# Nanobody swaps against a Mucilaginibacter protein

The target is a type 1 periplasmic binding fold superfamily protein from Mucilaginibacter.

Target sequence: MKYFSLILLAAMVAFSSCKKLANSDVAPGNNDPNYDAHNRVFRVKASSTSTFKLVIVEYGDDGVTPYNTENADQTTPFDYGFTPVVGHKITVNIQSAGGVITASALYKGQYLDPIVTNTSGSGSTASFSYTVKD

Starting nanobody, numbered sequentially rather than by an antibody scheme: QLQLVESGGGLVQAGGSMRLSCAASGTSFIDVMGWHRQAPGKQRELVARIFSGSTDYDDSVKGRFTISRDNTKNTVYLQMNSLKVEDTAVYYCVAVVFEFTGPVLKPKPYWGQGTQVTVSS

Computed backbone of the complex, before any changes:
């Protein structure tokens, strides 16, 4: 009985489109600030009236080597949380082809400073950086 | 292809000032620019870096060094004041650029060739 051969083939087809996971503990998508406070979650929420791309980078101790990266290409609202290392720097970059960007960052369930947005004739961008504190 | 061109550097007396420049060419999306240094017999270490909206400094240079960026020229500057003999090192410009690897944007660091700063007593 080669029980797992057929199951593994079906599972391989099912997750052949899965994203590469990063080095962080990914948190569930939710708006539970108690979970985020207990698990020290950094969270990005983003949407746009158009399709948008998003890149999150957590830089390691040398200041330039990526420790963790999340990349998304979205047509619907994005919500992504993870537990970063204290002292690392996180950057968030968002680009939309012509839509309005709405974005926020949270840490331990609390909103951080507003994400800066810029609009031009060729599209909208938003950028943010945060040094992880205890 | 990104190229980093460093300028500035040289010999300066302790207590003096010097400004380093680094121009990036051939790219459209840089996440961070900065400066590292390597003193003889030591590992390369972070000096300063600049992101959209913020800057970071190593504690040893805080208050003496200032990093700034001119986005219209894609150029980063390091203003070094109150220089000390222990600031003697090769200073390297670094830029982290987003590049496609297949359908995914990945951050990748690029380094300049380095410029010598020598602080004499």
């Amino acid at each position: 009985m080669k029980y797992f051969s057929l199951i593994l083939l079906a599972a391989m087809v099912a997750f052949s489109s899965c994203k590469k996971l990063a080095n962080s503990d990914v948190a569930p998508g939710n708006n539970d600030p108690n979970y985020d406070a207990h698990n020290r979650v950094f969270r990005v929420k983003a949407s746009s009236t158009s399709t948008f791309k998003l890149v999150i980078v957590e830089y390691g101790d040398d200041g330039v080597t990526p420790y963790n990266t999340e990349n998304a290409d979205q047509t619907t609202p994005f919500d992504y949380g993870f537990t970063p290392v204290v002292g690392h720097k996180i950057t968030v970059n968002i680009q939309s082809a012509g839509g309005v960007i709405t974005a926020s960052a949270l840490y331990k369930g609390q909103y951080l400073d507003p994400i800066v947005t810029n609009t031009s004739g060729s599209g909208s961008t938003a950028s943010f950086s945060y040094t992880v504190k205890d | 292809q990104l190229q980093l061109v460093e300028s500035g550097g040289g010999l300066v007396q302790a207590g003096g000032s010097m400004r380093l420049s680094c121009a990036a060419s051939g790219t459209s999306f840089i996440d961070v620019m900065g400066w590292h240094r390597q003193a003889p017999g030591k590992q390369r270490e972070l000096v300063a870096r600049i992101f959209s909206g913020s800057t970071d400094y190593d504690d040893s240079v805080k208050g003496r060094f200032t990093i700034s960026r001119d986005n219209t020229k894609n150029t980063v500057y390091l203003q070094m004041n109150s220089l000390k003999v222990e600031d003697t090192a090769v200073y390297y410009c670094v830029a982290v650029v987003f590049e496609f690897t297949g359908p995914v944007l990945k951050p990748k660091p690029y380094w300049g060739q380095g410029t010598q700063v020598t602080v004499s007593s």

Nothing here is measured in an assay: the structures and all effects on binding are a model's predictions.

## 1. F100D

The starting nanobody is the first template, meaning the best design so far. What happens when F100D puts an acidic side chain in place of an aromatic ring in its CDR3 loop?

Result: Predicted affinity is essentially unchanged. Neither F100 nor D100 keeps a steady contact with the target, so in this template the swap appears to have nothing to lose or gain. It is not carried forward.

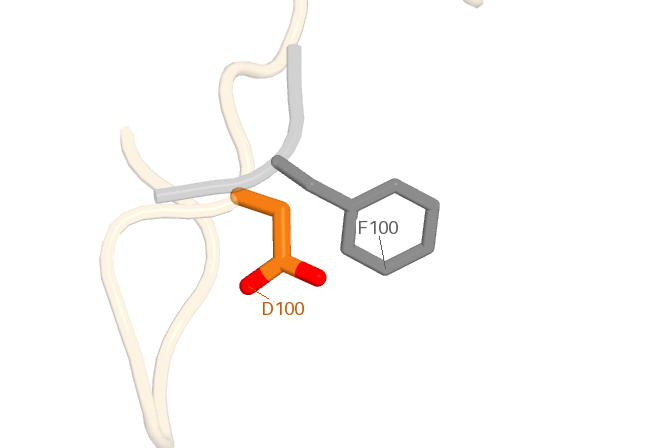
F100D is shown with the old side chain gray and the new one orange; target residues, blue in close-ups, are too distant to be drawn here. The close-ups each come from a single predicted structure, whose polar contacts are dashed; the description keeps to bonds found in a majority of the models.

## 2. F98L+K106E

How does the binder fare with F98L+K106E, which shrinks one CDR3 side chain and reverses the charge of another?

Result: Predicted affinity increases, and this design becomes the template. Binder F98 lies against target V55, V57 and N93, while L98 keeps V55 and N93 and gives up V57. Position 106 has no steady target contact with either charge. Nearby, binder F100 now rests against target K53, which suggests that the loop settles differently. Because the swaps come together, neither can take the credit alone.

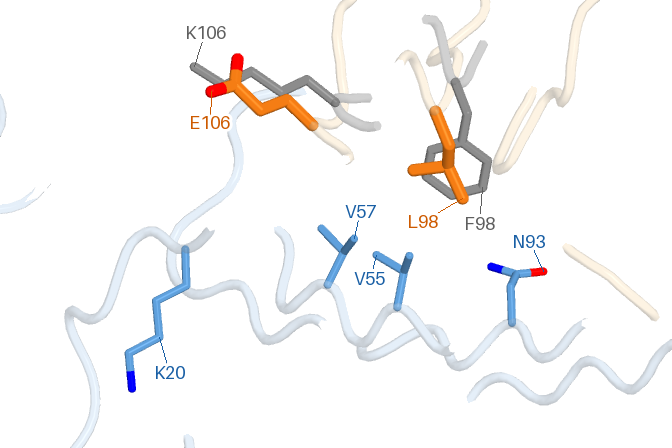
F98L+K106E is shown with target K20, V55, V57 and N93.

## 3. V96W

What does V96W do, replacing a small branched CDR3 residue with a large aromatic one?

Result: It is predicted to weaken binding severely, and the template stays. Binder V96 nestles against target Y59 and V64. With W96, the model cannot place the binder reliably, so there are no new contacts to interpret. A reasonable inference is that tryptophan is too bulky for this space.

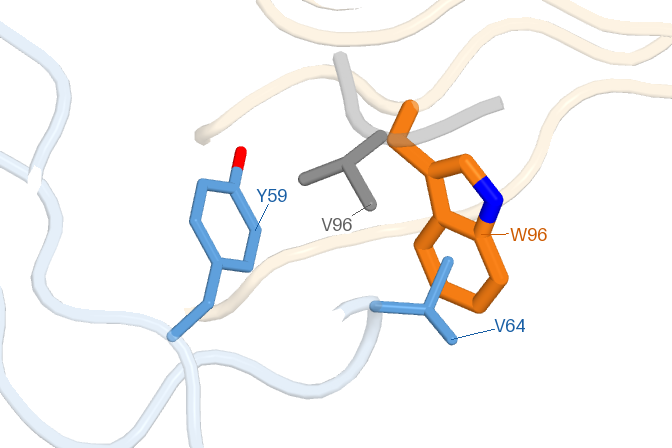
V96W is shown with target Y59 and V64.

## 4. V104E

What follows when V104E adds a negative charge to CDR3?

Result: Predicted affinity holds about level. Binder V104 only grazes target N71, whereas the longer E104 lies against it. The closer contact brings no evident benefit, and the template keeps valine.

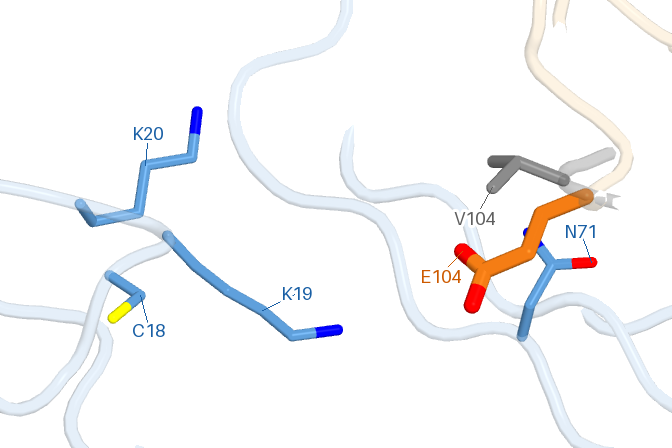
V104E is shown with target C18, K19, K20 and N71.

## 5. P107Y

How does the design respond to P107Y, which exchanges a CDR3 proline for tyrosine?

Result: By the model, it is far less likely to bind. Binder P107 fits against target V57, P66 and T69, and the tyrosine variant has no dependable predicted arrangement on the target. Proline is compact and restricts the backbone, so added bulk, a changed loop shape or both could be responsible. P107 stays.

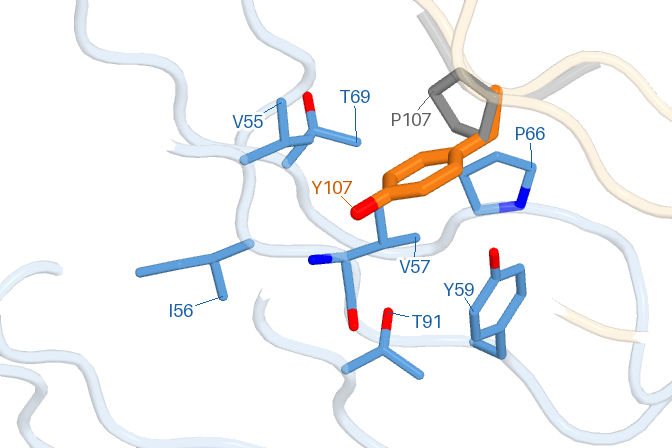
P107Y, laid onto the earlier design's pose, is shown with target residues including V57, Y59, P66 and T69.

## 6. V104W

What is the effect of V104W, which brings a bulky ring system to this CDR3 position?

Result: There is no appreciable change in predicted binding. Binder W104 leans on target N71, which valine only brushes. Valine, glutamate and tryptophan all fare alike, suggesting that this side chain has room around it and contributes little. The template is unchanged.

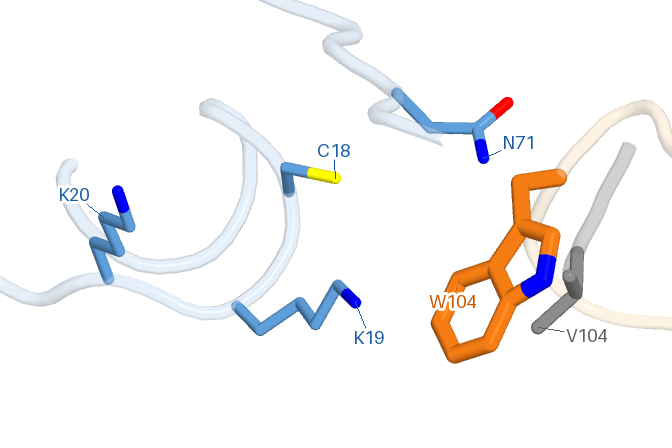
V104W is shown with target C18, K19, K20 and N71.

## 7. F100D

What does the CDR3 swap F100D do in the template carrying F98L+K106E?

Result: It is predicted to strengthen binding and joins the template. Where binder F100 rests against target K53, D100 forms a salt bridge with that lysine's positive charge. Binder G102 also gains a backbone hydrogen bond to K53, and binder L105 comes into contact with it.

The same swap is neutral in design 1. The likely difference is that F98L+K106E brings position 100 within reach of the lysine, so the value of a swap can depend on those already present.

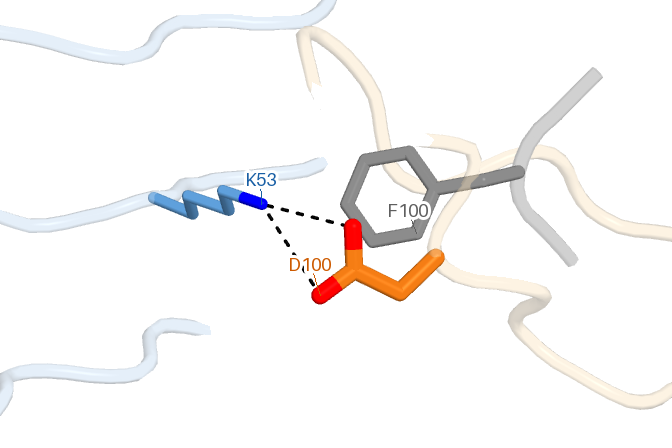
F100D is shown with target K53.

## 8. D31H

What happens in CDR1 when D31H replaces aspartate with histidine?

Result: Predicted affinity decreases sharply, so D31 stays. Binder D31 hydrogen-bonds to target Y59, T91 and N93 and sits snugly against Y59 and T91. H31 keeps those hydrogen bonds but loses the close fit with Y59. Binder V32 and F51 also lose contact with target Y59, as does binder F29 with target N93. The larger ring seems to unsettle its neighbours, which preserved hydrogen bonds cannot make up for.

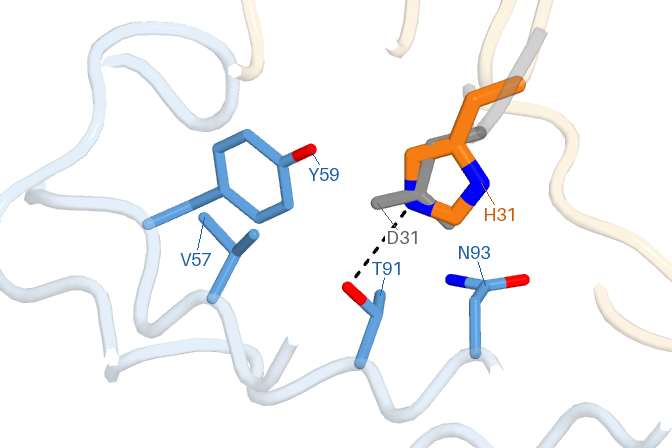
D31H is shown with target V57, Y59, T91 and N93.

## 9. D31Y

How does D31Y fare, putting a ring with a hydroxyl group at the same CDR1 position?

Result: It is predicted to impair binding greatly and is set aside. The model finds no trustworthy placement for this variant. Tyrosine can form hydrogen bonds, but it is probably too long to sit where aspartate engages target Y59, T91 and N93.

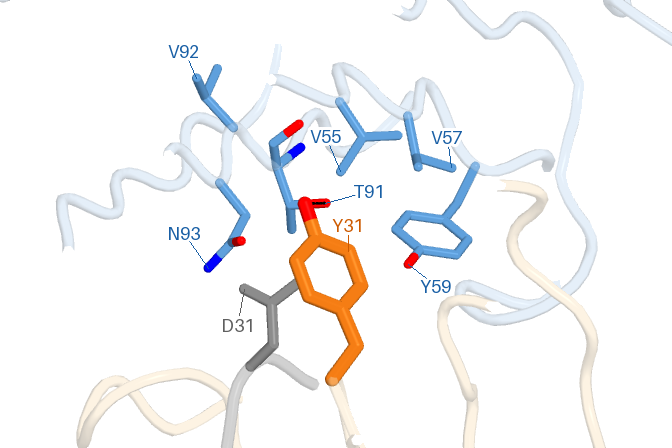
D31Y is shown with target residues including Y59, T91 and N93.

## 10. F51D

What comes of F51D, which trades a CDR2 aromatic ring for a short acidic side chain?

Result: The design is more likely to bind, by the model, and becomes the template. Binder F51 touches target Y59, K89, T91 and S129. D51 stays against T91 and forms a hydrogen bond to S129. Elsewhere, binder D56 settles against target K89, while binder S54 loses its hydrogen bond to K89 and binder D31 its close fit with target Y59.

A small polar group may suit this threonine and serine surface better than a hydrophobic ring, even though it covers less of the target.

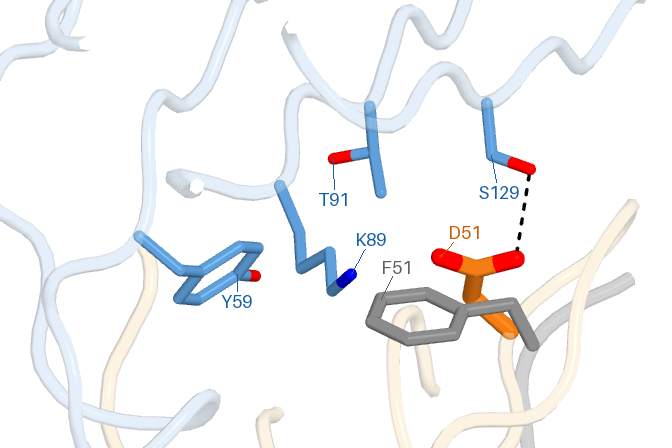
F51D is shown with target Y59, K89, T91 and S129.

## 11. V96M+D100I

What is the outcome of V96M+D100I, which lengthens one CDR3 side chain and makes another hydrophobic?

Result: Predicted affinity decreases, and neither swap is kept. Binder I100 has no steady contact, so the salt bridge to target K53 disappears, and binder P103 replaces G102 as that lysine's backbone partner. Binder M96 keeps target Y59 but exchanges V64 for P66. Binder V94 also loses V64, and binder H36 its hydrogen bond to the backbone of target D62.

Although binder D31 regains its fit with Y59, the positive charges of binder R49 and target K89 now lie close together. The lost salt bridge is a plausible cost, but this design cannot separate the two swaps.

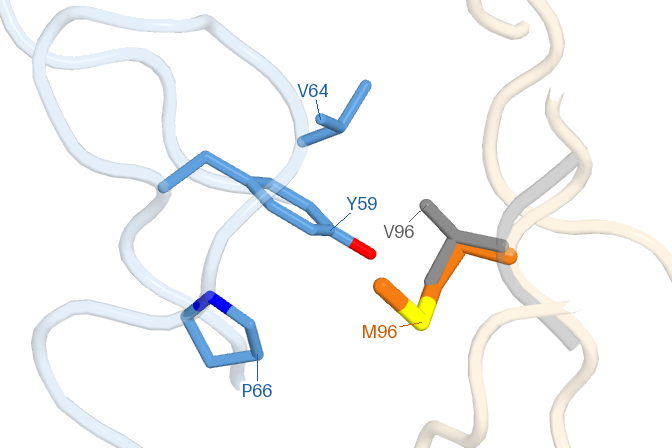
V96M is shown with target Y59, V64 and P66.

## 12. L105Q

What changes when L105Q makes a hydrophobic CDR3 residue polar?

Result: Predicted binding stays much the same, and the template retains leucine. Both side chains touch target V55, and both residues hydrogen-bond through the backbone to target N71. Q105 loses contact with target K53, binder G102 loses its hydrogen bond there, and binder L98 parts from V55. These losses do not explain the level outcome, though the retained backbone bond may matter more.

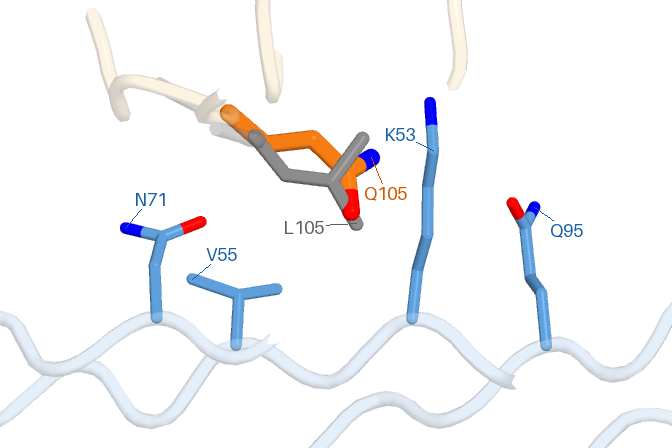
L105Q is shown with target K53, V55, N71 and Q95.

## 13. D31R+V94I

How does the binder respond to D31R+V94I, a charge reversal in CDR1 with a slightly larger side chain in CDR3?

Result: The pair is predicted to weaken binding greatly, and the template stands. Binder R31 still hydrogen-bonds to target N93 and reaches the backbone of target F128, but the bonds to Y59 and T91 are gone. Binder I94 touches target V64, as valine does.

Contacts around target K89 also rearrange: binder D51 leaves T91 and forms a salt bridge with the lysine, binder D56 loses its close fit there, and binder R49 brings a like charge near. Given designs 8 and 9, D31R is the likelier cause, although it is not tested alone.

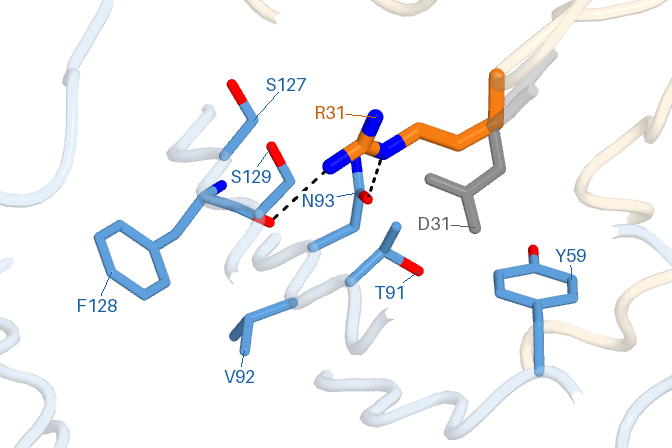
D31R is shown with target residues including Y59, T91, N93 and F128.

## 14. P103Q

What does P103Q do, replacing a CDR3 proline with flexible glutamine?

Result: The design is about as likely to bind as the template, by the model. Either residue only skims target D73, suggesting that the interface depends little on this proline, unlike binder P107. The swap is not adopted.

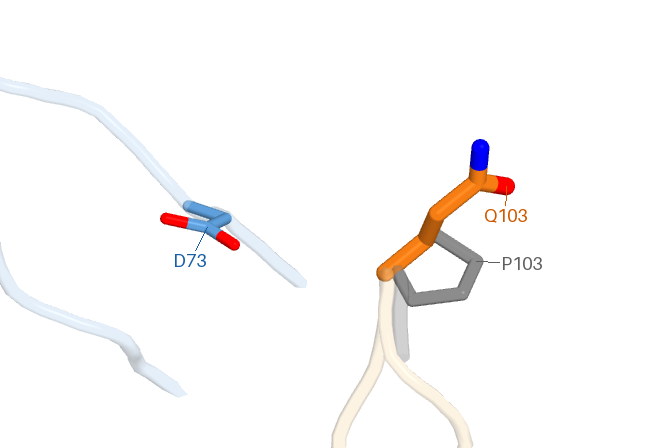
P103Q is shown with target D73.

## 15. S52L

What happens when S52L puts a larger, hydrophobic side chain into CDR2?

Result: Predicted affinity hardly moves. Binder S52 lies at the fringe of target S127, F128 and S129, while L52 makes firmer contact with S127. Leucine probably gains little from meeting a small polar residue, and the template keeps serine.

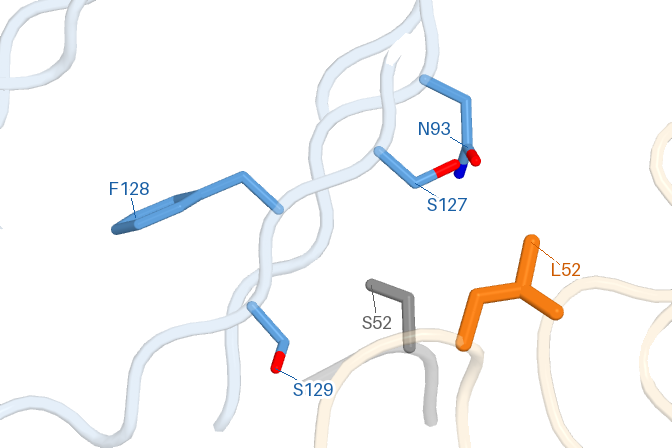
S52L is shown with target N93, S127, F128 and S129.

## What this target wants from a binder

The best design overall is design 10, carrying F51D+F98L+F100D+K106E. It is predicted to bind far better than the starting nanobody, and the model is confident in its interface.

Final sequence: QLQLVESGGGLVQAGGSMRLSCAASGTSFIDVMGWHRQAPGKQRELVARIDSGSTDYDDSVKGRFTISRDNTKNTVYLQMNSLKVEDTAVYYCVAVVLEDTGPVLEPKPYWGQGTQVTVSS

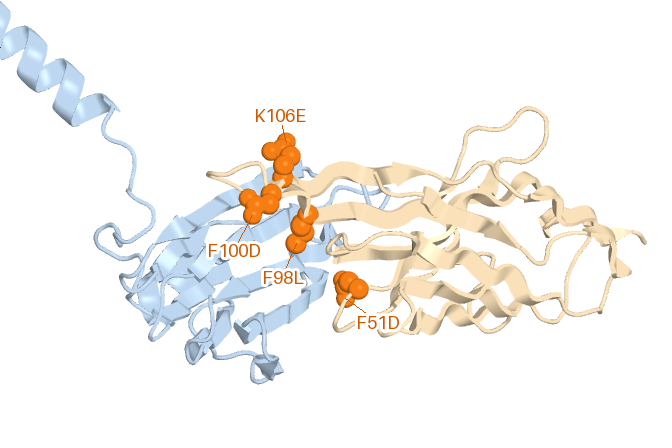
The whole final complex is shown with the target pale blue, the binder pale orange and the side chains that differ from the start as orange spheres.

The predictions favor short acidic side chains facing the target's polar strand residues. Binder D31 hydrogen-bonds to target Y59, T91 and N93, and binder D51 to target S129. Binder D100 pairs with target K53, a benefit seen with L98 and E106 present, and the unvaried binder D56 pairs with target K89.

Against the hydrophobic surface formed by target V55, V57, Y59, V64 and P66, the predictions favor compact nonpolar residues: binder V96, P107 and L98, the last tested only alongside E106. Binder positions 52, 103, 104 and 105 tolerate the swaps tried, but closer contact at 52 or 104 brings no predicted gain.

The predictions argue against larger residues at binder position 31, bulky aromatics at 96 or 107, and combining methionine at 96 with loss of the acid at 100.